# Nanobody variants against subtilisin inhibitor-like protein 7

An arginine, set in a strand between leucine and alanine, stands out at the site considered here on subtilisin inhibitor-like protein 7 from Streptomyces ambofaciens. The binder is a 115-residue nanobody, and both chains are numbered sequentially, without an antibody numbering scheme. All structures and binding effects described here are computed rather than measured.

Target sequence: SLHAPSALVLTVGHGESAATAVPLRAVTLTCAPTASGTHPATVSACAELRGAGGDFDALAADAGVMCTREYAPVVVTVDGVWQGRRLSYERTFANECVKNAGSSSVFTF

Starting binder: QLQLVESGGGLVQAGGSMRLSCAASRNIDDYLVGWHRQAPGKQRELVAKIYEVRTSYADSVKGRFTISRDNTKNTVYLQMNSLKVEDTAVYYCAAIGMGYQERYWGQGTQVTVSS

The predicted pose of the binder on its target:
Amino acid sequence: SLHAPSALVLTVGHGESAATAVPLRAVTLTCAPTASGTHPATVSACAELRGAGGDFDALAADAGVMCTREYAPVVVTVDGVWQGRRLSYERTFANECVKNAGSSSVFTF
Amino acid sequence: QLQLVESGGGLVQAGGSMRLSCAASRNIDDYLVGWHRQAPGKQRELVAKIYEVRTSYADSVKGRFTISRDNTKNTVYLQMNSLKVEDTAVYYCAAIGMGYQERYWGQGTQVTVSS
């Protein structure tokens, strides 16, 4: 039998939008049939995405970590296929600490 | 080290087409490769990017530009159709390695679209 593919490329970059951001890092994340890729936490990231049904806006955002109020925006982009469907997503964080402070592993790279 | 060399730029009339090439000095199969542009007085902006068969485009070029790659030649292309004066810029190729911040830029190629 065939499994629907879940294969994504995620980037993080300095800037307020994907159109103007300067990319800093890029990772791959494959979630089917098993978690793999260059993402630092493939197993937990895939589990979180499956739990959210592929809805990146539904991922847990705040784990109680306090960050500075410094405005140094970073933008995360996600492109690829999730369970056989084309996906394109973008989310901007006020700074790197805010990006990494959520309880979700997906954005922590 | 990875070297990127852009080619294919020049002068073209509005409505015309042009194909840019980004030739890499070694295999770039596992790199995210992008085309960026910088018009006079403006910030450099992403135009298109490709990793494997996955592509993404800026809204301003969707439907007109196509990014593609030829892995046997270590080359990434940008096909630009229906060119507008607003597309006039220096176009840069950039590559970033997966997993880490290993980023390389080409020297750029000038595209000038005349009315």

The starting binder, which has no reliably predicted pose on the target, is the first running best.

## Trial 1: Y51F

Introducing Y51F into the binder's CDR2 decreases its predicted affinity. The ring loses its hydroxyl, but neither version docks reliably, so contacts cannot explain the decline.

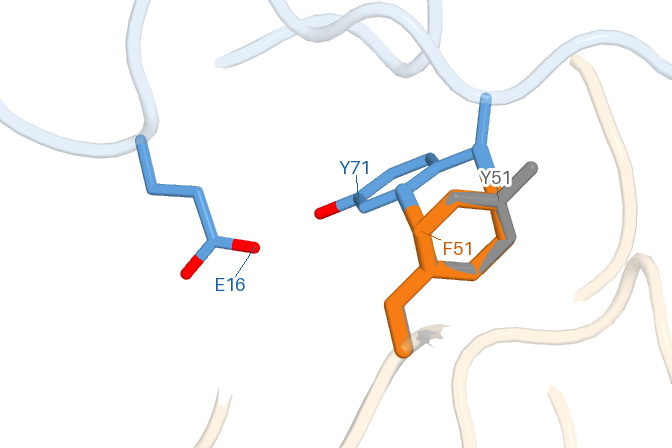
Y51F near target Glu16 and Tyr71, with the old binder laid onto the new pose (old side chain gray, new orange, target residues blue). Throughout, dashed lines are the polar contacts of just the one model drawn; the text goes by what most predictions agree on, which may be fewer bonds.

## Trial 2: R103Y

Predicted binding after R103Y in CDR3 is worse than that of the running best. An aromatic ring replaces a flexible cation, and the binder's placement stays uncertain.

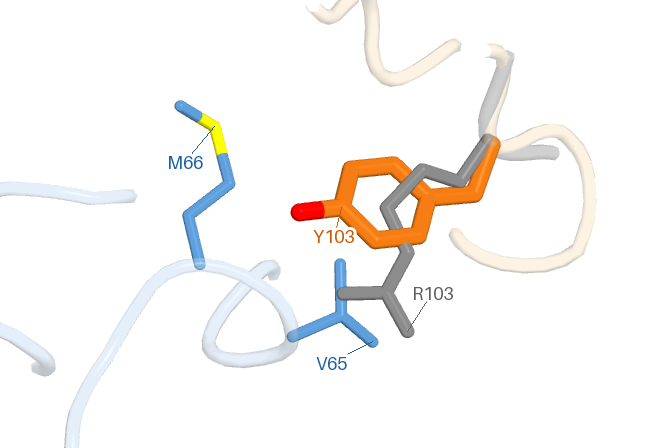
R103Y near target Val65 and Met66, with the old binder superposed on the new pose.

## Trial 3: Q101R

The CDR3 mutation Q101R leaves predicted binding about as it is. The added positive charge does not settle the pose and is not kept.

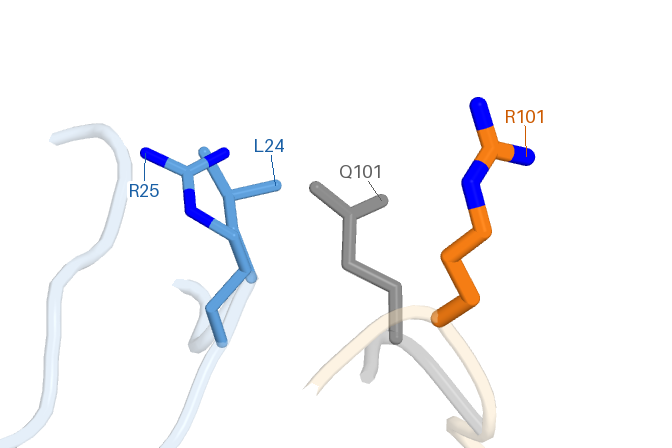
Q101R beside target Leu24 and Arg25.

## Trial 4: R103L

Introducing R103L into CDR3 lowers the computed affinity. Both uncharged replacements fare worse than arginine, suggesting that its polar end is useful, although no dependable pose supports this inference.

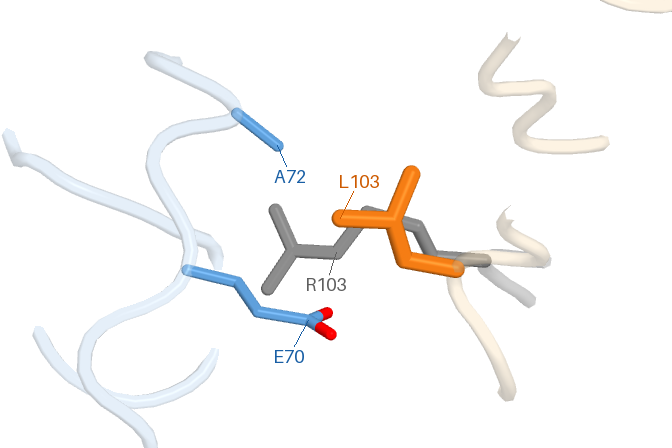
R103L near target Glu70 and Ala72, with the old binder superposed on the new pose.

## Trial 5: K49H

Modelled binding after K49H in CDR2 is weaker than that of the running best. A shorter, mostly neutral ring replaces lysine, but the pose remains unresolved and the cause unclear.

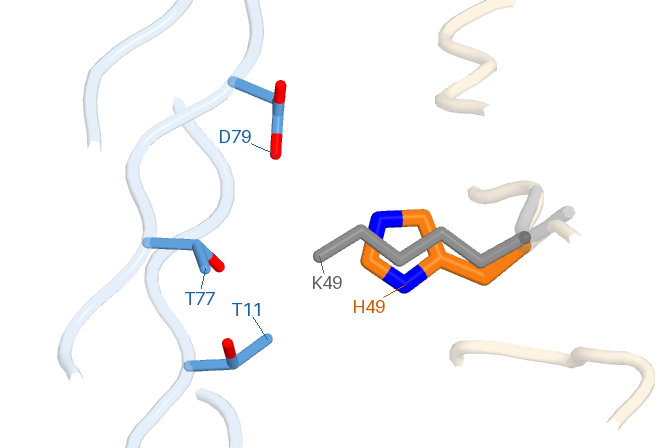
K49H with target Thr11, Thr77 and Asp79.

## Trial 6: R54I

The CDR2 mutation R54I greatly strengthens predicted binding. The binder now takes a defined pose, with its Ile54 resting against target Val9, Asp79 and Gly80. Despite the nearby acid, this spot appears to suit a nonpolar side chain better than arginine, probably because hydrocarbon can cover the valine and glycine without burying a charge. This variant becomes the running best.

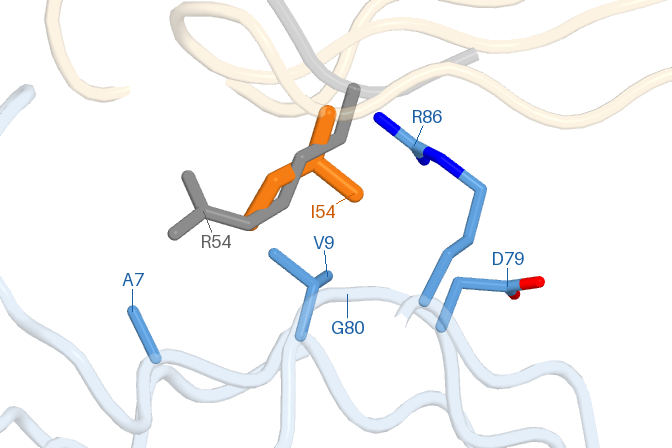
R54I with target Ala7, Val9, Asp79, Gly80 and Arg86.

## Trial 7: L32E

Introducing L32E into CDR1 sharply decreases predicted affinity. Binder Leu32 lies against target Val9 and Ala26, whereas the glutamate variant cannot be placed reliably. These nonpolar side chains presumably offer a carboxylate nothing in return for the water it would shed.

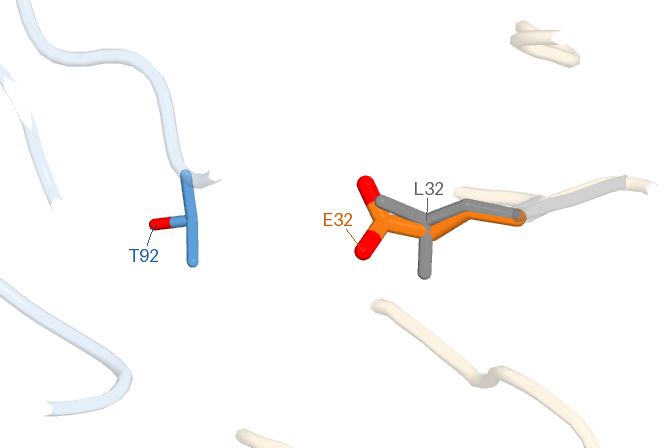
L32E near target Thr92, with the old binder superposed on the new pose.

## Trial 8: T55D

Computed binding after T55D in CDR2 is on par with that of the running best. Threonine only grazes target Arg86, while aspartate forms a salt bridge and a backbone hydrogen bond with it. Elsewhere, binder Ser56 loses its hydrogen bond to target Asp79 and CDR3 packing shifts, which may offset the new charge pair. Threonine is retained.

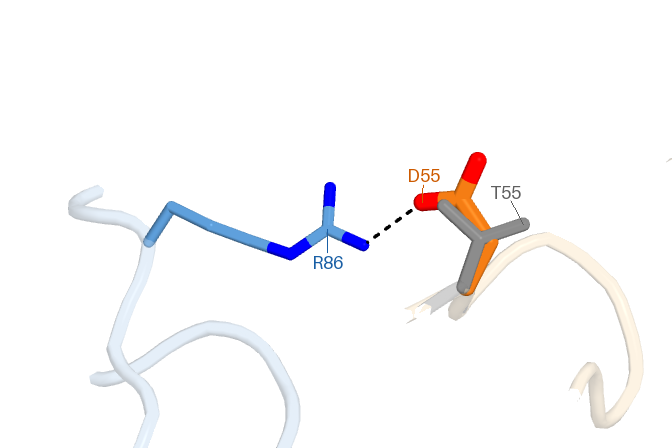
T55D beside target Arg86.

## Trial 9: K49N

The CDR2 mutation K49N slightly strengthens predicted binding. Lysine hydrogen-bonds to target Thr77 and forms a salt bridge with target Asp79. Asparagine makes no lasting target contact, and binder Ser56 also loses its hydrogen bond to that aspartate. These losses do not explain the gain, though the lysine's interactions may not repay the cost of desolvating it. K49N joins R54I in the running best.

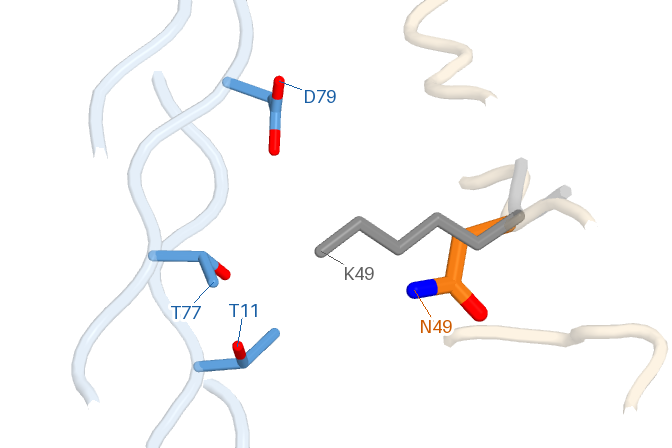
K49N with target Thr11, Thr77 and Asp79.

## Trial 10: I54M

Introducing I54M into CDR2 leaves predicted affinity essentially unchanged. Methionine still meets target Val9 and Asp79 but not Gly80, and binder Thr55 loses a backbone hydrogen bond to target Arg86. Nonpolar character seems to matter more here than exact shape. Isoleucine stays.

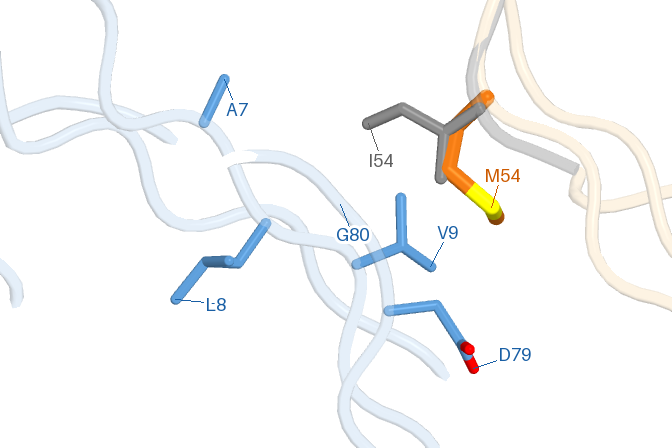
I54M with target Val9, Asp79 and Gly80.

## Trial 11: M98S

Predicted binding after M98S in CDR3 is far worse than that of the running best. Binder Met98 spans target Val9, Ala26, Val27 and Thr28, and with serine the pose becomes uncertain. A short, polar side chain probably cannot cover this largely nonpolar strand surface.

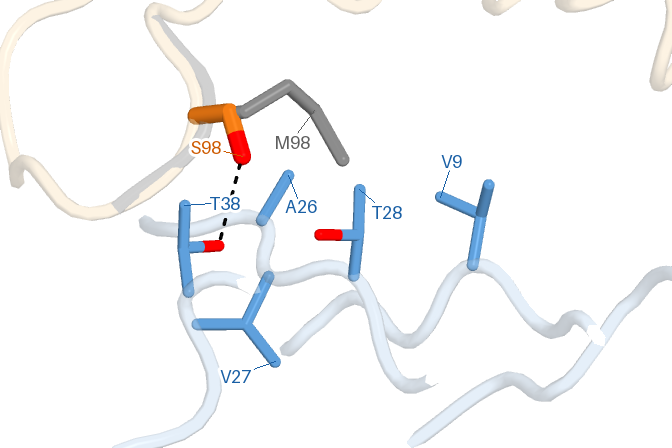
M98S with target Val9, Ala26, Val27, Thr28 and Thr38.

## Trial 12: Y51F

The CDR2 mutation Y51F, now made alongside R54I and K49N, leaves modelled binding much as it is. Either ring sits against target Val9 and Thr28, so the hydroxyl appears dispensable in this pose, despite the decline when it is removed from the starting binder. Tyrosine is kept.

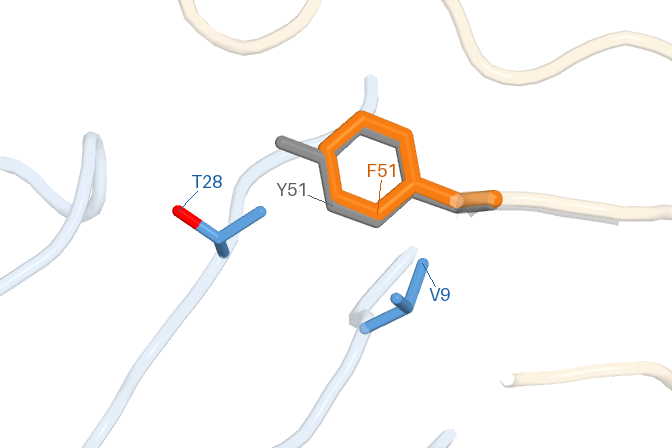
Y51F beside target Val9 and Thr28.

## Trial 13: G99V

Introducing G99V into CDR3 slightly increases predicted affinity. Glycine's backbone hydrogen bond to the backbone of target Ala26 disappears, and valine only brushes target Thr38. However, binder Gln101 now hydrogen-bonds to the Ala26 backbone, binder Ile96 packs against the same alanine, and binder Met98 gains a backbone hydrogen bond to Thr38. The benefit may therefore come from a less flexible residue repositioning its neighbours in the loop. G99V is carried forward.

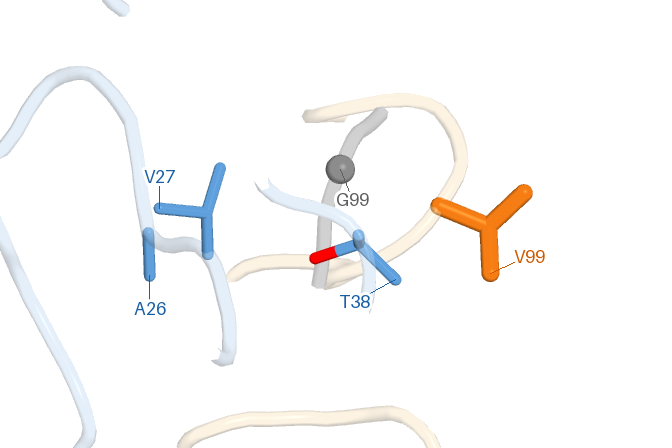
G99V with target Ala26, Val27 and Thr38.

## Trial 14: Q101Y

Computed binding after Q101Y in CDR3 is much weaker than that of the running best. Tyrosine keeps glutamine's contact with target Arg25 and reaches target Val27, but forfeits the hydrogen bond to the Ala26 backbone. Although binder Arg103 gains a hydrogen bond to the backbone of target Leu24, binder His36 and Ile96 part from target Pro23, and binder Gln43 from target Thr20. The rigid ring plausibly shifts the binder enough to loosen these more distant contacts.

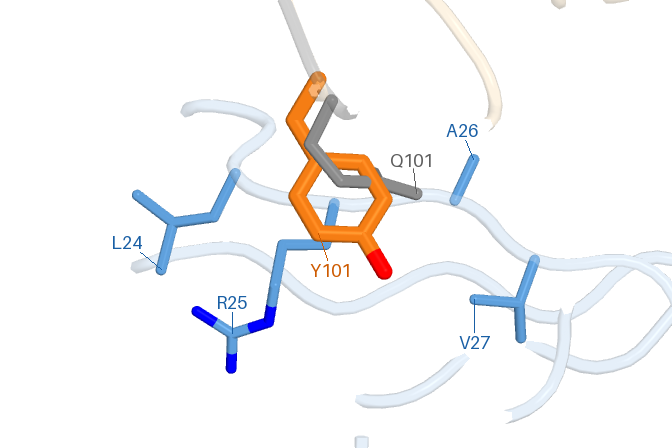
Q101Y with target Leu24, Arg25, Ala26 and Val27.

## Trial 15: M98I

The CDR3 mutation M98I leaves predicted binding about the same. Isoleucine gives up target Val9 and Val27 but keeps Ala26 and Thr28, and it packs against target Thr38 while preserving the backbone hydrogen bond there. Another sizeable hydrophobic residue apparently serves as well as methionine, which remains in the running best.

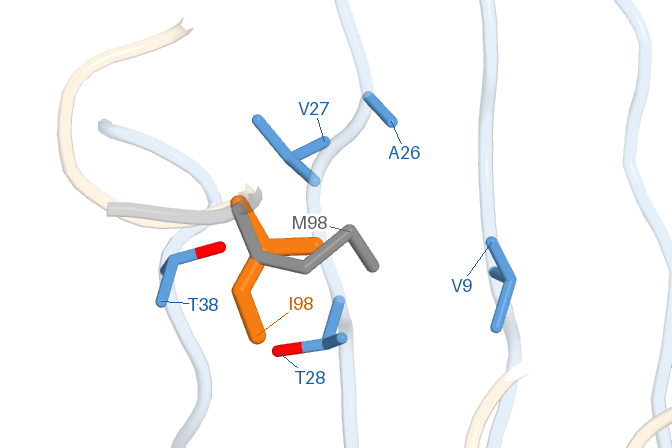
M98I with target Val9, Ala26, Val27, Thr28 and Thr38.

## Trial 16: Y51F

Introducing Y51F into the binder carrying G99V makes little difference to predicted affinity. Both rings again contact target Val9 and Thr28, consistent with the ring doing the work at this CDR2 position. The mutation is not adopted.

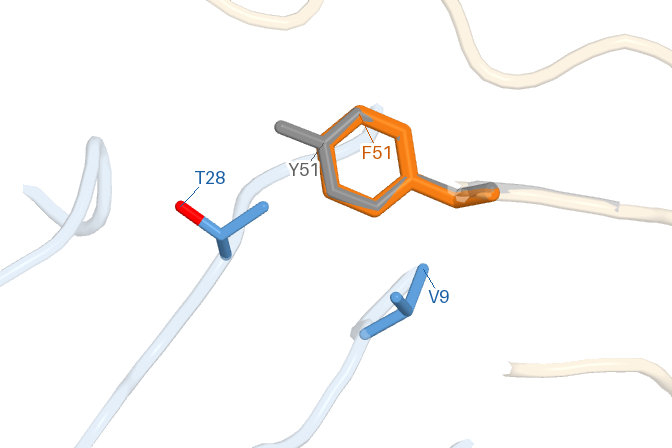
Y51F with target Val9 and Thr28.

## Trial 17: M98N

Modelled binding after M98N in CDR3 is worse than that of the running best. Asparagine keeps the backbone hydrogen bond to target Thr38 but none of methionine's packing. Binder Ser56 also leaves target Asp79, and binder Arg103 loses its hydrogen bond to the backbone of target Pro23. Together with the serine and isoleucine variants, this suggests that position 98 needs hydrophobic bulk.

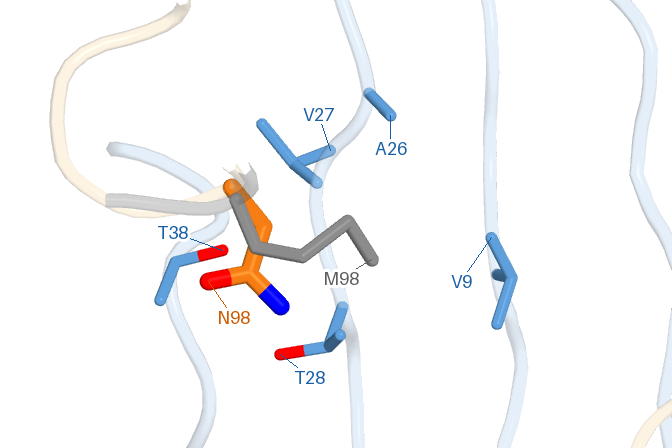
M98N with target Val9, Ala26, Val27, Thr28 and Thr38.

## The final design and what the target favors

The best design overall carries K49N, R54I and G99V. It has a confidently modelled interface and is predicted to bind far better than the starting binder, with R54I providing the largest step.

Final binder: QLQLVESGGGLVQAGGSMRLSCAASRNIDDYLVGWHRQAPGKQRELVANIYEVITSYADSVKGRFTISRDNTKNTVYLQMNSLKVEDTAVYYCAAIGMVYQERYWGQGTQVTVSS

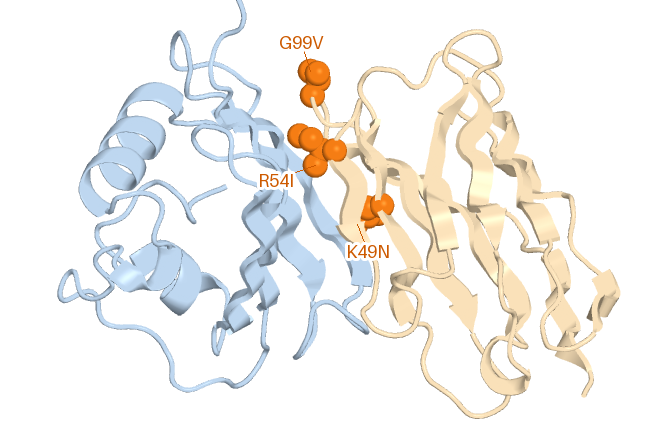
The final complex, with the target pale blue, the binder pale orange and side chains that differ from the start as orange spheres.

The predictions favor nonpolar cover over the target strands around Val9, Ala26 and Thr28. On the binder, this means isoleucine or methionine at positions 54 and 98, leucine at 32 and an aromatic ring at 51. Toward target Pro23, binder Ile96 and the framework residues His36 and Trp105 extend the packing, while binder Gln43 and Leu46 meet target Thr20 and Ala19, respectively. These five positions are untested by mutation.

The favored polar contacts run mainly to the target's backbone, from binder Gln101 to Ala26 and from binder Arg103 to Pro23. Valine at binder position 99 and asparagine at 49 each help slightly, whereas salt bridges to target Asp79 or Arg86 bring no evident net benefit. The predictions argue against arginine at binder position 54, glutamate at 32, small polar residues at 98 and tyrosine at 101.